A glutamate lies among the mostly greasy strand residues of this binding site, and an acid in that setting is a distinctive feature for a binder to meet. The target is a DUF2147 domain-containing protein from Candidatus Opimibacter skivensis, and the binder is a nanobody. Structures and effects alike were computed, by comparing modelled interfaces; nothing here was measured.

Target sequence: MKTLLSTLIFFLMGLTSIYPQDYSLVGTWQGTKDGETGKFIFDKKGYAIMDQGGEKIGGKKYIAQGMTLKVIYDVNPTTDPKTIDFIIKKVDDDTEITRMVGIYKFVNEKTLILNLNTLDKVRPRKFDPHGEDQIVLSKIR

Starting nanobody: EVQLVESGGGLVQTGDSLRLSCAASGSTKDFSHMAWFRQAPGKQRELVARVSLKGRTKYADFAKVRFTISRDTAKQTVYLQMSSLRPEDTAVYYCAVLLNYLIYWGQGTQVTVSS

The predicted pose of the binder on its target:
């Protein structure tokens, strides 16, 4: 009598703990902030491309500021909030030039909220719908 | 190439005000963000304030009350009005701009605040 009820409660609690949603960042994401449209492109190999107005920065090889560079994205999906870094490195010796630090969450498979500090290395602690650094992104590919 | 020229630094006394200016050139596009950073001797460079193209601002905690950032987009110029200066504000102050997700830095201007 009481044993069956206790087993059911434990099973239901275990079931809810087994059901995480773990959507993929891989793809092309588009958003608009302050009237300007931008894209983030994440590939399966860990490279990121950032695109605003048709000008692209990143991927596995690009030239900027007299250097041959790459942009790697690195995530920790086990933290709350989940973290993402965009790391700009030299291609030839893997030297890190700079990084942008942020947090992300999925609203659903096709909607991503990204909060990214581009000018300093202080990771955001929370999402702020009114914050300058927050962008809502829709998956377009 | 983007070039940044800071001006307005100098030697001042505790309690004084200073206005820093930074003129940017070498881009036909507006910068999404313009900013001031500072670096005191033996410390890492730290954000003081930034301003977006739409005029939204962000300040470091130490700057929130005493410093004001502004920009003149037509002149491609960013300003830092510093009030009630203290000896701990002594640093090299750097202008920075963000264009296409790249940060461009000025050479810096020295601010020295004496007692």
């Amino acid at each position: 009598m009481k044993t069956l009820l206790s087993t059911l409660i434990f099973f239901l609690m275990g079931l809810t703990s087994i059901y995480p949603q773990d959507y993929s960042l891989v793809g092309t994401w588009q958003g608009t902030k302050d009237g300007e449209t931008g894209k983030f492109i994440f590939d399966k190999k860990g490279y990121a491309i950032m695109d605003q107005g048709g000008e692209k920065i990143g991927g596995k090889k690009y030239i900027a500021q007299g250097m041959t560079l790459k942009v790697i994205y690195d995530v920790n999906p086990t933290t709350d909030p989940k973290t993402i870094d965009f790391i700009i490195k030299k291609v030839d010796d893997d030297t890190e030039i700079t990084r942008m630090v942020g947090i992300y969450k999925f609203v659903n498979e096709k909607t991503l909220i990204l909060n990214l500090n581009t000018l300093d290395k202080v990771r955001p602690r929370k999402f702020d719908p009114h914050g300058e650094d927050q962008i809502v992104l829709s998956k377009i590919r | 190439e983007v070039q940044l020229v800071e001006s307005g630094g100098g030697l001042v006394q505790t309690g004084d005000s200073l206005r820093l200016s930074c003129a940017a050139s070498g881009s036909t596009k507006d910068f999404s963000h313009m900013a001031w950073f500072r670096q005191a001797p033996g410390k890492q460079r730290e954000l003081v304030a930034r301003v977006s193209l739409k005029g939204r601002t962000k300040y470091a905690d130490f700057a929130k009350v005493r410093f004001t950032i502004s920009r003149d987009t037509a002149k491609q110029t960013v300003y830092l009005q510093m009030s009630s200066l203290r000896p701990e504000d002594t640093a090299v102050y750097y202008c920075a701009v963000l264009l296409n997700y790249l940060i461009y830095w000025g050479q810096g201007t020295q601010v020295t605040v004496s007692s």

Residues are numbered sequentially along each chain as shown, not by an antibody scheme.

The glutamate is target E55. Near it, target strands present M50, I57, I88 and M100, while loops supply L119 and the acids D34, E132 and D133. In the starting model, binder K29 in CDR1 formed a salt bridge with E55, and binder N100 in CDR3 hydrogen-bonded to it. Binder Y101 lay against M50 and I57. The CDR2 residues R50, R56 and K58 faced the loop acids.

### K29R + Y101N

This variant changed the CDR1 lysine that paired with target E55 and the CDR3 tyrosine that rested on M50 and I57. Binding to the target was predicted to be impaired, so the starting design was kept. The model gave no reliable placement for either new side chain. Arginine keeps the positive charge, whereas asparagine is smaller and polar, so the loss may lie mostly at 101, but the pair doesn't separate the two.

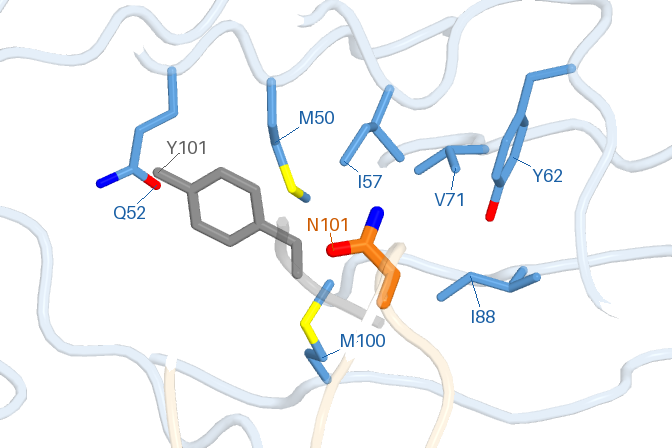
Y101N on the binder, old side chain gray and new one orange, with target residues including M50, I57 and M100 in blue. Here and below, any dashes link polar atoms that lie close in one sampled model; the text counts only contacts that most of the models share.

### R50G + Y101F

R50, in CDR2, touched target L119 and formed a salt bridge with D133; Y101 was the same CDR3 tyrosine as before. Relative to the best design so far, the predicted interaction was neither stronger nor weaker, and the substitutions were not carried forward. The pose shifted. G50 kept only a slight contact with L119, while F101 reached F40, M50, M100, L116 and T118. Retaining an aromatic ring at 101 may have offset the lost arginine.

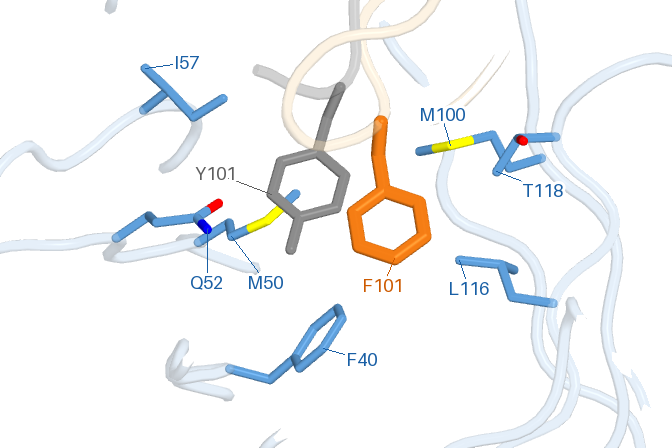
Y101F on the binder, with target residues F40, M50, M100, L116 and T118 among those drawn.

### T28D + K29E

Both substitutions fell in CDR1. T28 had no steady contact with the target, while K29 held the salt bridge to E55. The complex was predicted to form less readily, and the starting design stayed in place. The new side chains could not be placed dependably. The likely reason is charge: two added acids would be poorly suited to a site containing E55.

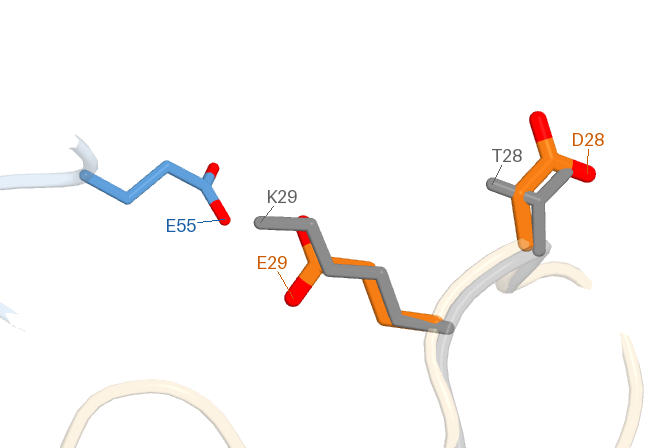
K29E and T28D on the binder, laid onto the earlier design's pose, near target E55.

### K29G

This single substitution removed the whole lysine side chain, and with it the partner of target E55. It was predicted to be detrimental to binding, and K29 was retained. No trustworthy pose emerged, but because nothing else changed, the loss can be assigned to this position. Glycine has no charge to offer E55, which is the probable cause.

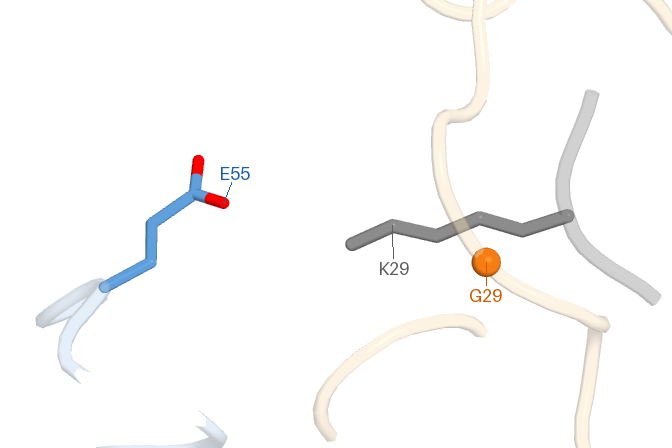
K29G on the binder, with target E55.

### Y101S + I103L

Both positions are in CDR3. Y101 covered target M50 and I57, while I103 touched L119 and made a backbone hydrogen bond to Q65. The variant was predicted to be a worse binder than the best design so far, which remained the start. The new contacts could not be read with confidence. Leucine is close to isoleucine in size and character, whereas serine gives up the aromatic ring, so the serine is the likelier culprit, though this was not isolated.

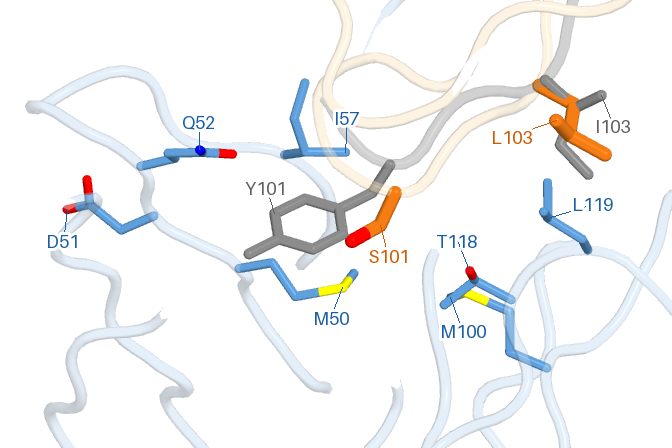
Y101S and I103L on the binder, with target residues including M50, I57 and L119.

### R50E + Y101S

Here R50, the partner of target D133, became an acid, and Y101 became serine. Binding was predicted to be preserved, at about the same level, and the starting design was kept. E50 still touched L119 but now sat near the like-charged D133, and S101 met only I88. Elsewhere, binder K54 gained a salt bridge with target E36, and K58 gained a hydrogen bond to N117. Those gains may have compensated for the losses.

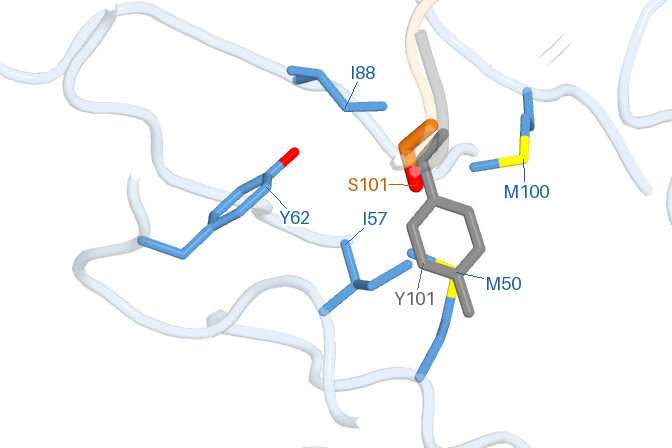
Y101S on the binder, with the old binder laid onto the new pose, near target residues including M50, I57 and I88.

### N100G + Y101S

These neighbors in CDR3 worked side by side: N100 hydrogen-bonded to target E55 and touched I57, and Y101 lay on M50 and I57. Relative to the best design so far, the interaction was predicted to be much weaker, and neither substitution was kept. The model found no dependable pose. Two adjacent side chains had been cut down at once, probably leaving too little to hold this part of the site.

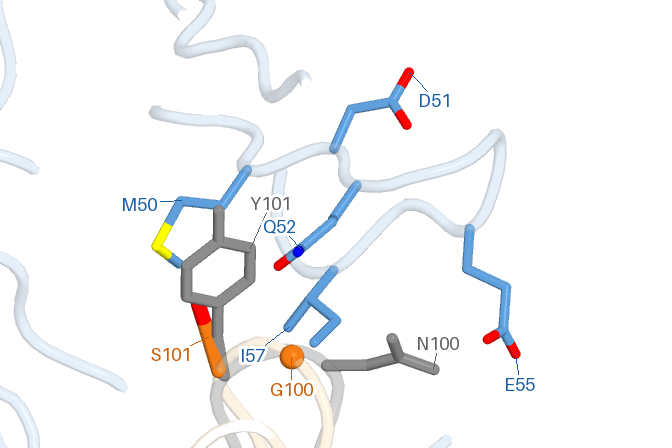
Y101S and N100G on the binder, laid onto the earlier design's pose, near target residues including M50, E55 and I57.

### K29D + L98A

K29 was the lysine paired with target E55, and L98, in CDR3, rested on T118. The complex was predicted to form less readily, and the starting design was still the reference. The interface was not modelled confidently. An aspartate facing E55 would be expected to repel it, although the smaller alanine at 98 may also have contributed.

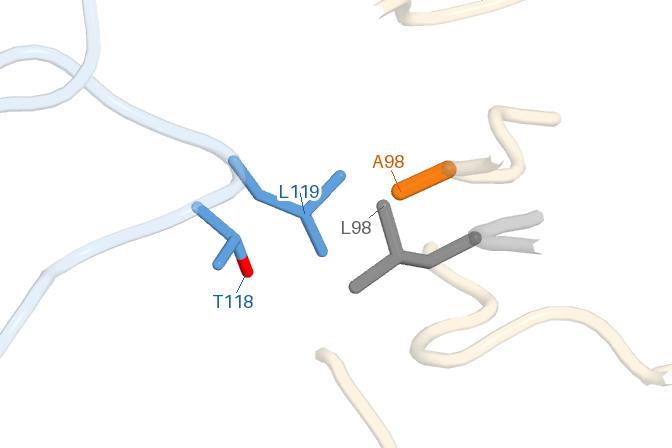
L98A on the binder, with target residues T118 and L119.

### Y101W

This substitution, made alone, replaced the tyrosine on target M50 and I57 with a larger aromatic residue. It was predicted to be beneficial for binding, and the variant became the best design so far. W101 spread over F40, M50, I57, Y62, V71, F86, I88 and M100, and its side chain hydrogen-bonded to the backbone of I57. The broader aromatic surface probably suits this greasy patch.

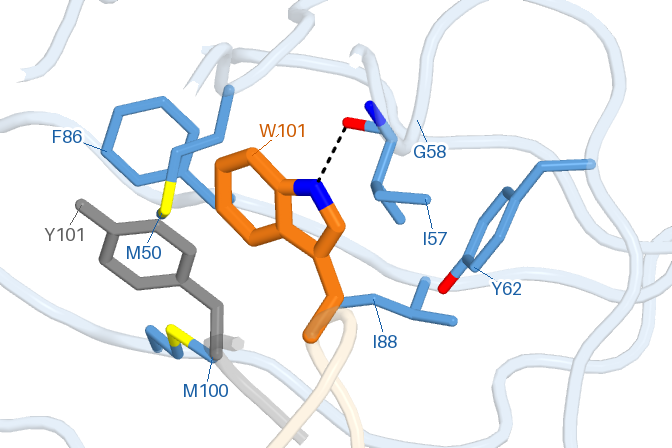
Y101W on the binder, with target residues including M50, I57, Y62, F86 and M100.

### N100D + L102V

Both substitutions flanked W101. In the new best design, N100 touched target I57 and made a backbone hydrogen bond to Y62, while L102 lay against A64, Q65, L69 and I88. The variant was predicted to be a better binder than the running best, and both changes were carried forward. D100 kept the contacts of N100, and V102 made only light ones. Elsewhere, K54 gained a salt bridge with target E36, and K58 lost one with D120. The contacts don't show which substitution helped.

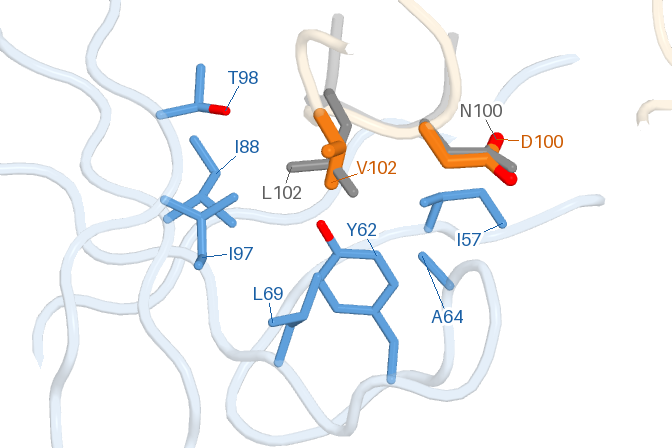
L102V and N100D on the binder, with target residues including I57, Y62, A64, L69 and I88.

### H33D + S52K

H33, in CDR1, touched target T118 and L119; S52, in CDR2, had no steady contact at this stage. Binding was predicted to improve, and both substitutions were adopted. D33 hydrogen-bonded to T118 and stayed against L119, while K52 came lightly near T118, E132 and D133. A positive charge close to those two acids is a plausible source of the gain, but the two effects were not separated.

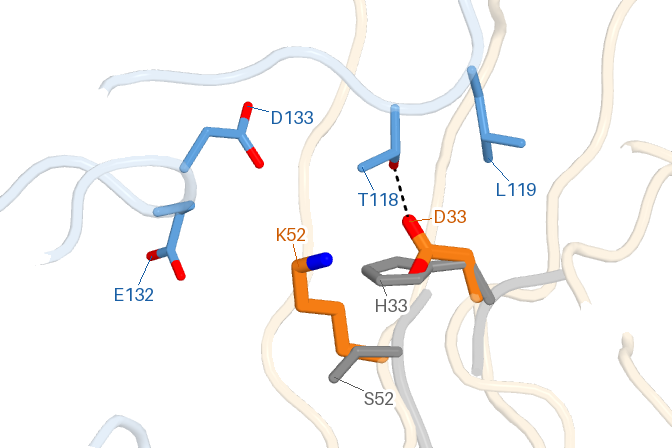
H33D and S52K on the binder, with target residues T118, L119, E132 and D133.

### K29H + D33F

K29 still held its salt bridge to target E55, and D33 its hydrogen bond to T118 and contact with L119. The interaction was predicted to be much weaker than in the best design so far, which was left unchanged. H29 still hydrogen-bonded to E55, but F33 met only T118, and K54 lost its salt bridge with E36. Replacing a polar, charged residue with a bulky greasy one may have disturbed this edge, though H29 could share the blame.

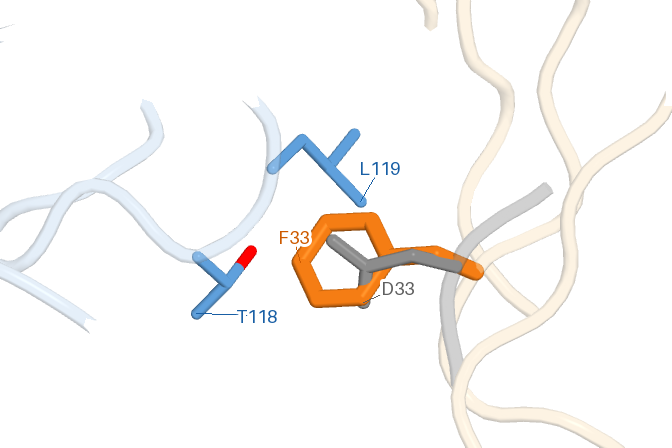
D33F on the binder, with target residues T118 and L119.

### W101Y

This variant returned the tryptophan, with its broad contacts and its hydrogen bond to the backbone of target I57, to tyrosine. The complex was predicted to form less readily, so W101 was kept. Y101 met only M50, I57, I88 and M100, and the hydrogen bond was gone. The smaller ring probably covers too little of the patch.

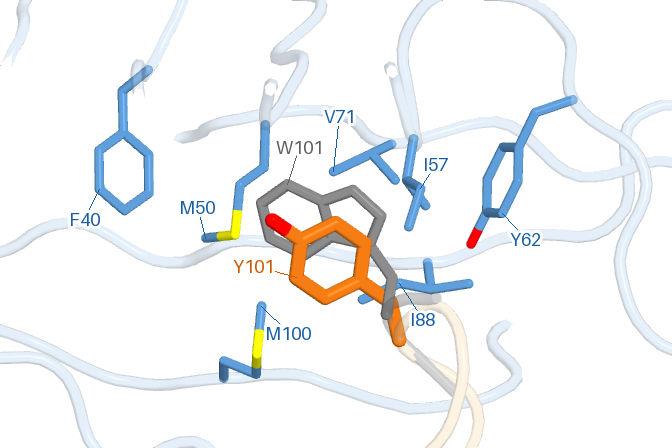
W101Y on the binder, with target residues including F40, M50, I57, Y62, V71 and M100.

### A35V + L53V

A35, in CDR1, made slight contact with target L119, and L53, in CDR2, had no steady contact. The pair was predicted to be neutral for binding, and the best design so far stood. V35 settled more fully against L119, and V53 came lightly near E36. Meanwhile D33 lost its contacts with T118 and L119, and K54 moved off D34. The gains and losses may have roughly cancelled.

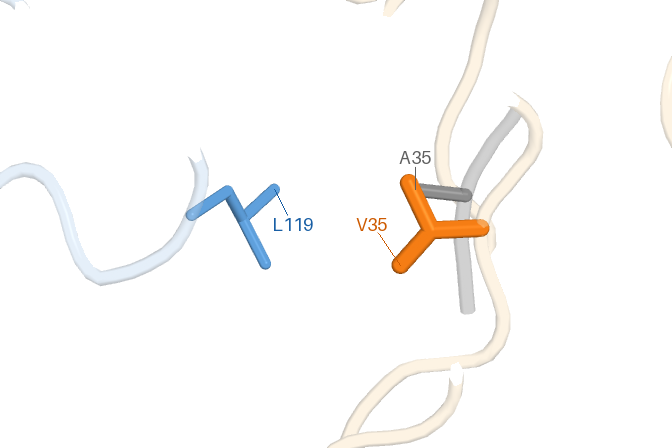
A35V on the binder, with target L119.

### D100Q + W101Y

D100 touched target I57 and made a backbone hydrogen bond to Y62; W101 covered the greasy patch. The variant was predicted to be a far worse binder than the best design so far, and neither substitution was kept. Q100 retained both contacts and added A64, while Y101 lost several of the tryptophan's. W101Y alone was predicted to cost less, so D100Q appears to add harm, but its contacts don't say why.

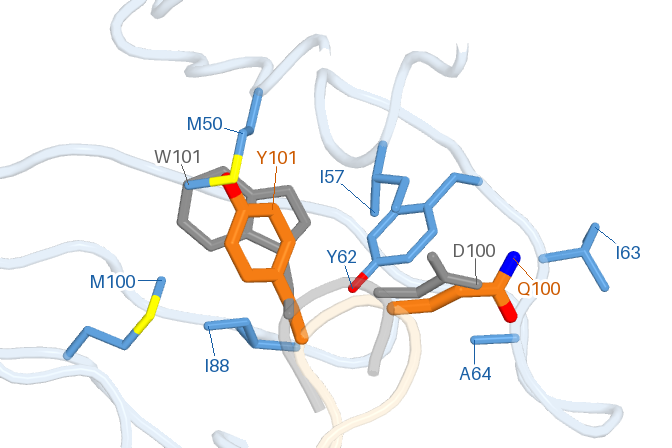
W101Y and D100Q on the binder, with target residues including M50, I57, Y62, A64 and M100.

### R56E + W101Y

R56, in CDR2, formed salt bridges with target D34 and E132, although K33 was also nearby. W101 was again exchanged for tyrosine. Binding was predicted to be severely impaired, and the best design was unchanged. E56 now sat near D128, E132 and D133, all acids. That repulsion would explain why the drop was larger than for W101Y alone, despite new salt bridges from K52 to D133 and from K54 to D34.

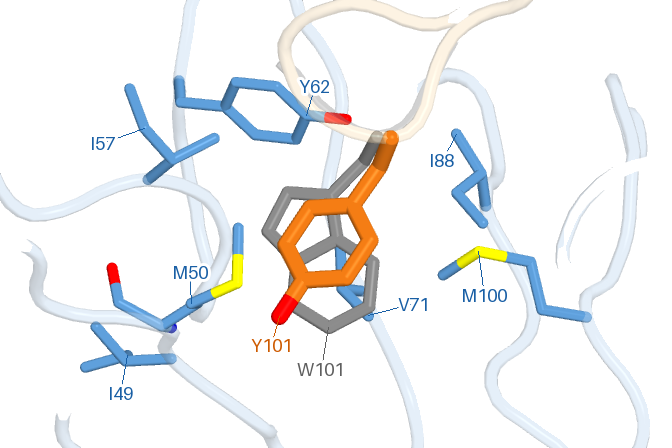
W101Y on the binder, with target residues including M50, I57, Y62, V71, I88 and M100.

### K52H + W101H

K52 made light contact with target T118, E132 and D133, and W101 covered the greasy patch. Relative to the best design so far, the interaction was predicted to be much weaker, and both original residues stayed. H52 had no steady contact. H101 kept a hydrogen bond to the backbone of I57 but touched only M50, I57, I88 and M100. Histidine's smaller, more polar ring probably suits the patch less well, though the change at 52 may also have counted.

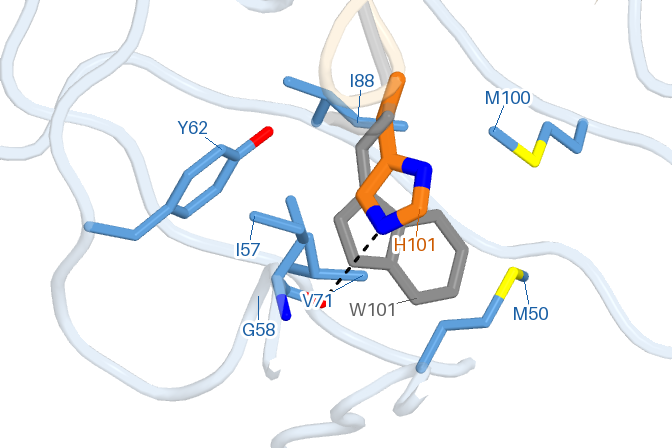
W101H on the binder, with target residues including M50, I57, Y62, V71, I88 and M100.

### The resulting design

The overall best was the H33D + S52K variant, which also carries Y101W, N100D and L102V. It was predicted to bind far better than the starting design, with a confidently modelled interface.

Final nanobody: EVQLVESGGGLVQTGDSLRLSCAASGSTKDFSDMAWFRQAPGKQRELVARVKLKGRTKYADFAKVRFTISRDTAKQTVYLQMSSLRPEDTAVYYCAVLLDWVIYWGQGTQVTVSS

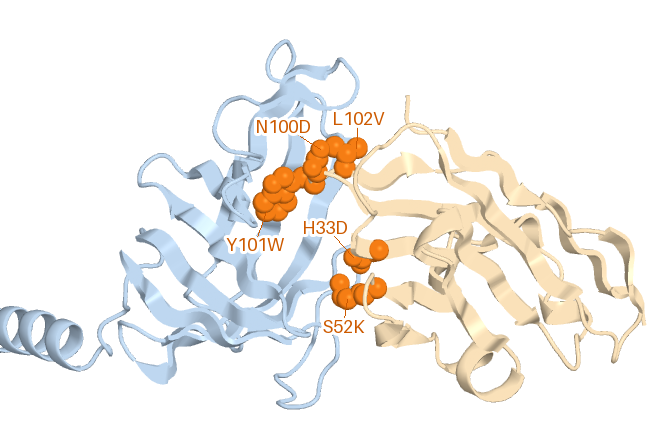
The whole final complex, target pale blue and binder pale orange, with the side chains that differ from the start as orange spheres.

### What this target wants from a binder

The clearest preference is at binder position 101. The predictions favor tryptophan there, broad and aromatic, over the patch formed by target M50, I57, Y62, F86, I88 and M100. Tyrosine was weaker in a direct comparison, and histidine fared badly alongside a second change. Serine was costly in two pairings but neutral beside R50E, so context matters.

Position 29 favors lysine opposite target E55. Removing the side chain was harmful by itself, and acids there also fared poorly in combination. Arginine and histidine were tried only with other changes, so they remain unsettled.

Along CDR2, the predictions favor positive charge facing the acids D34, E36, E132 and D133. Arginine at 56 appears valuable, and an acid there is best avoided. Lysine at 52 came in with a gain it shared with H33D. Position 50 looks more tolerant, since losing its arginine was neutral in two pairings.

At 33, a small polar aspartate near T118 and L119 looks preferable to bulky phenylalanine, with the doubt that both were tested in pairs. At 100, aspartate looks better than glutamine, while the benefit of N100D was never separated from that of L102V. The predictions therefore favor keeping the tryptophan and the positive charges in place, and testing the paired substitutions singly.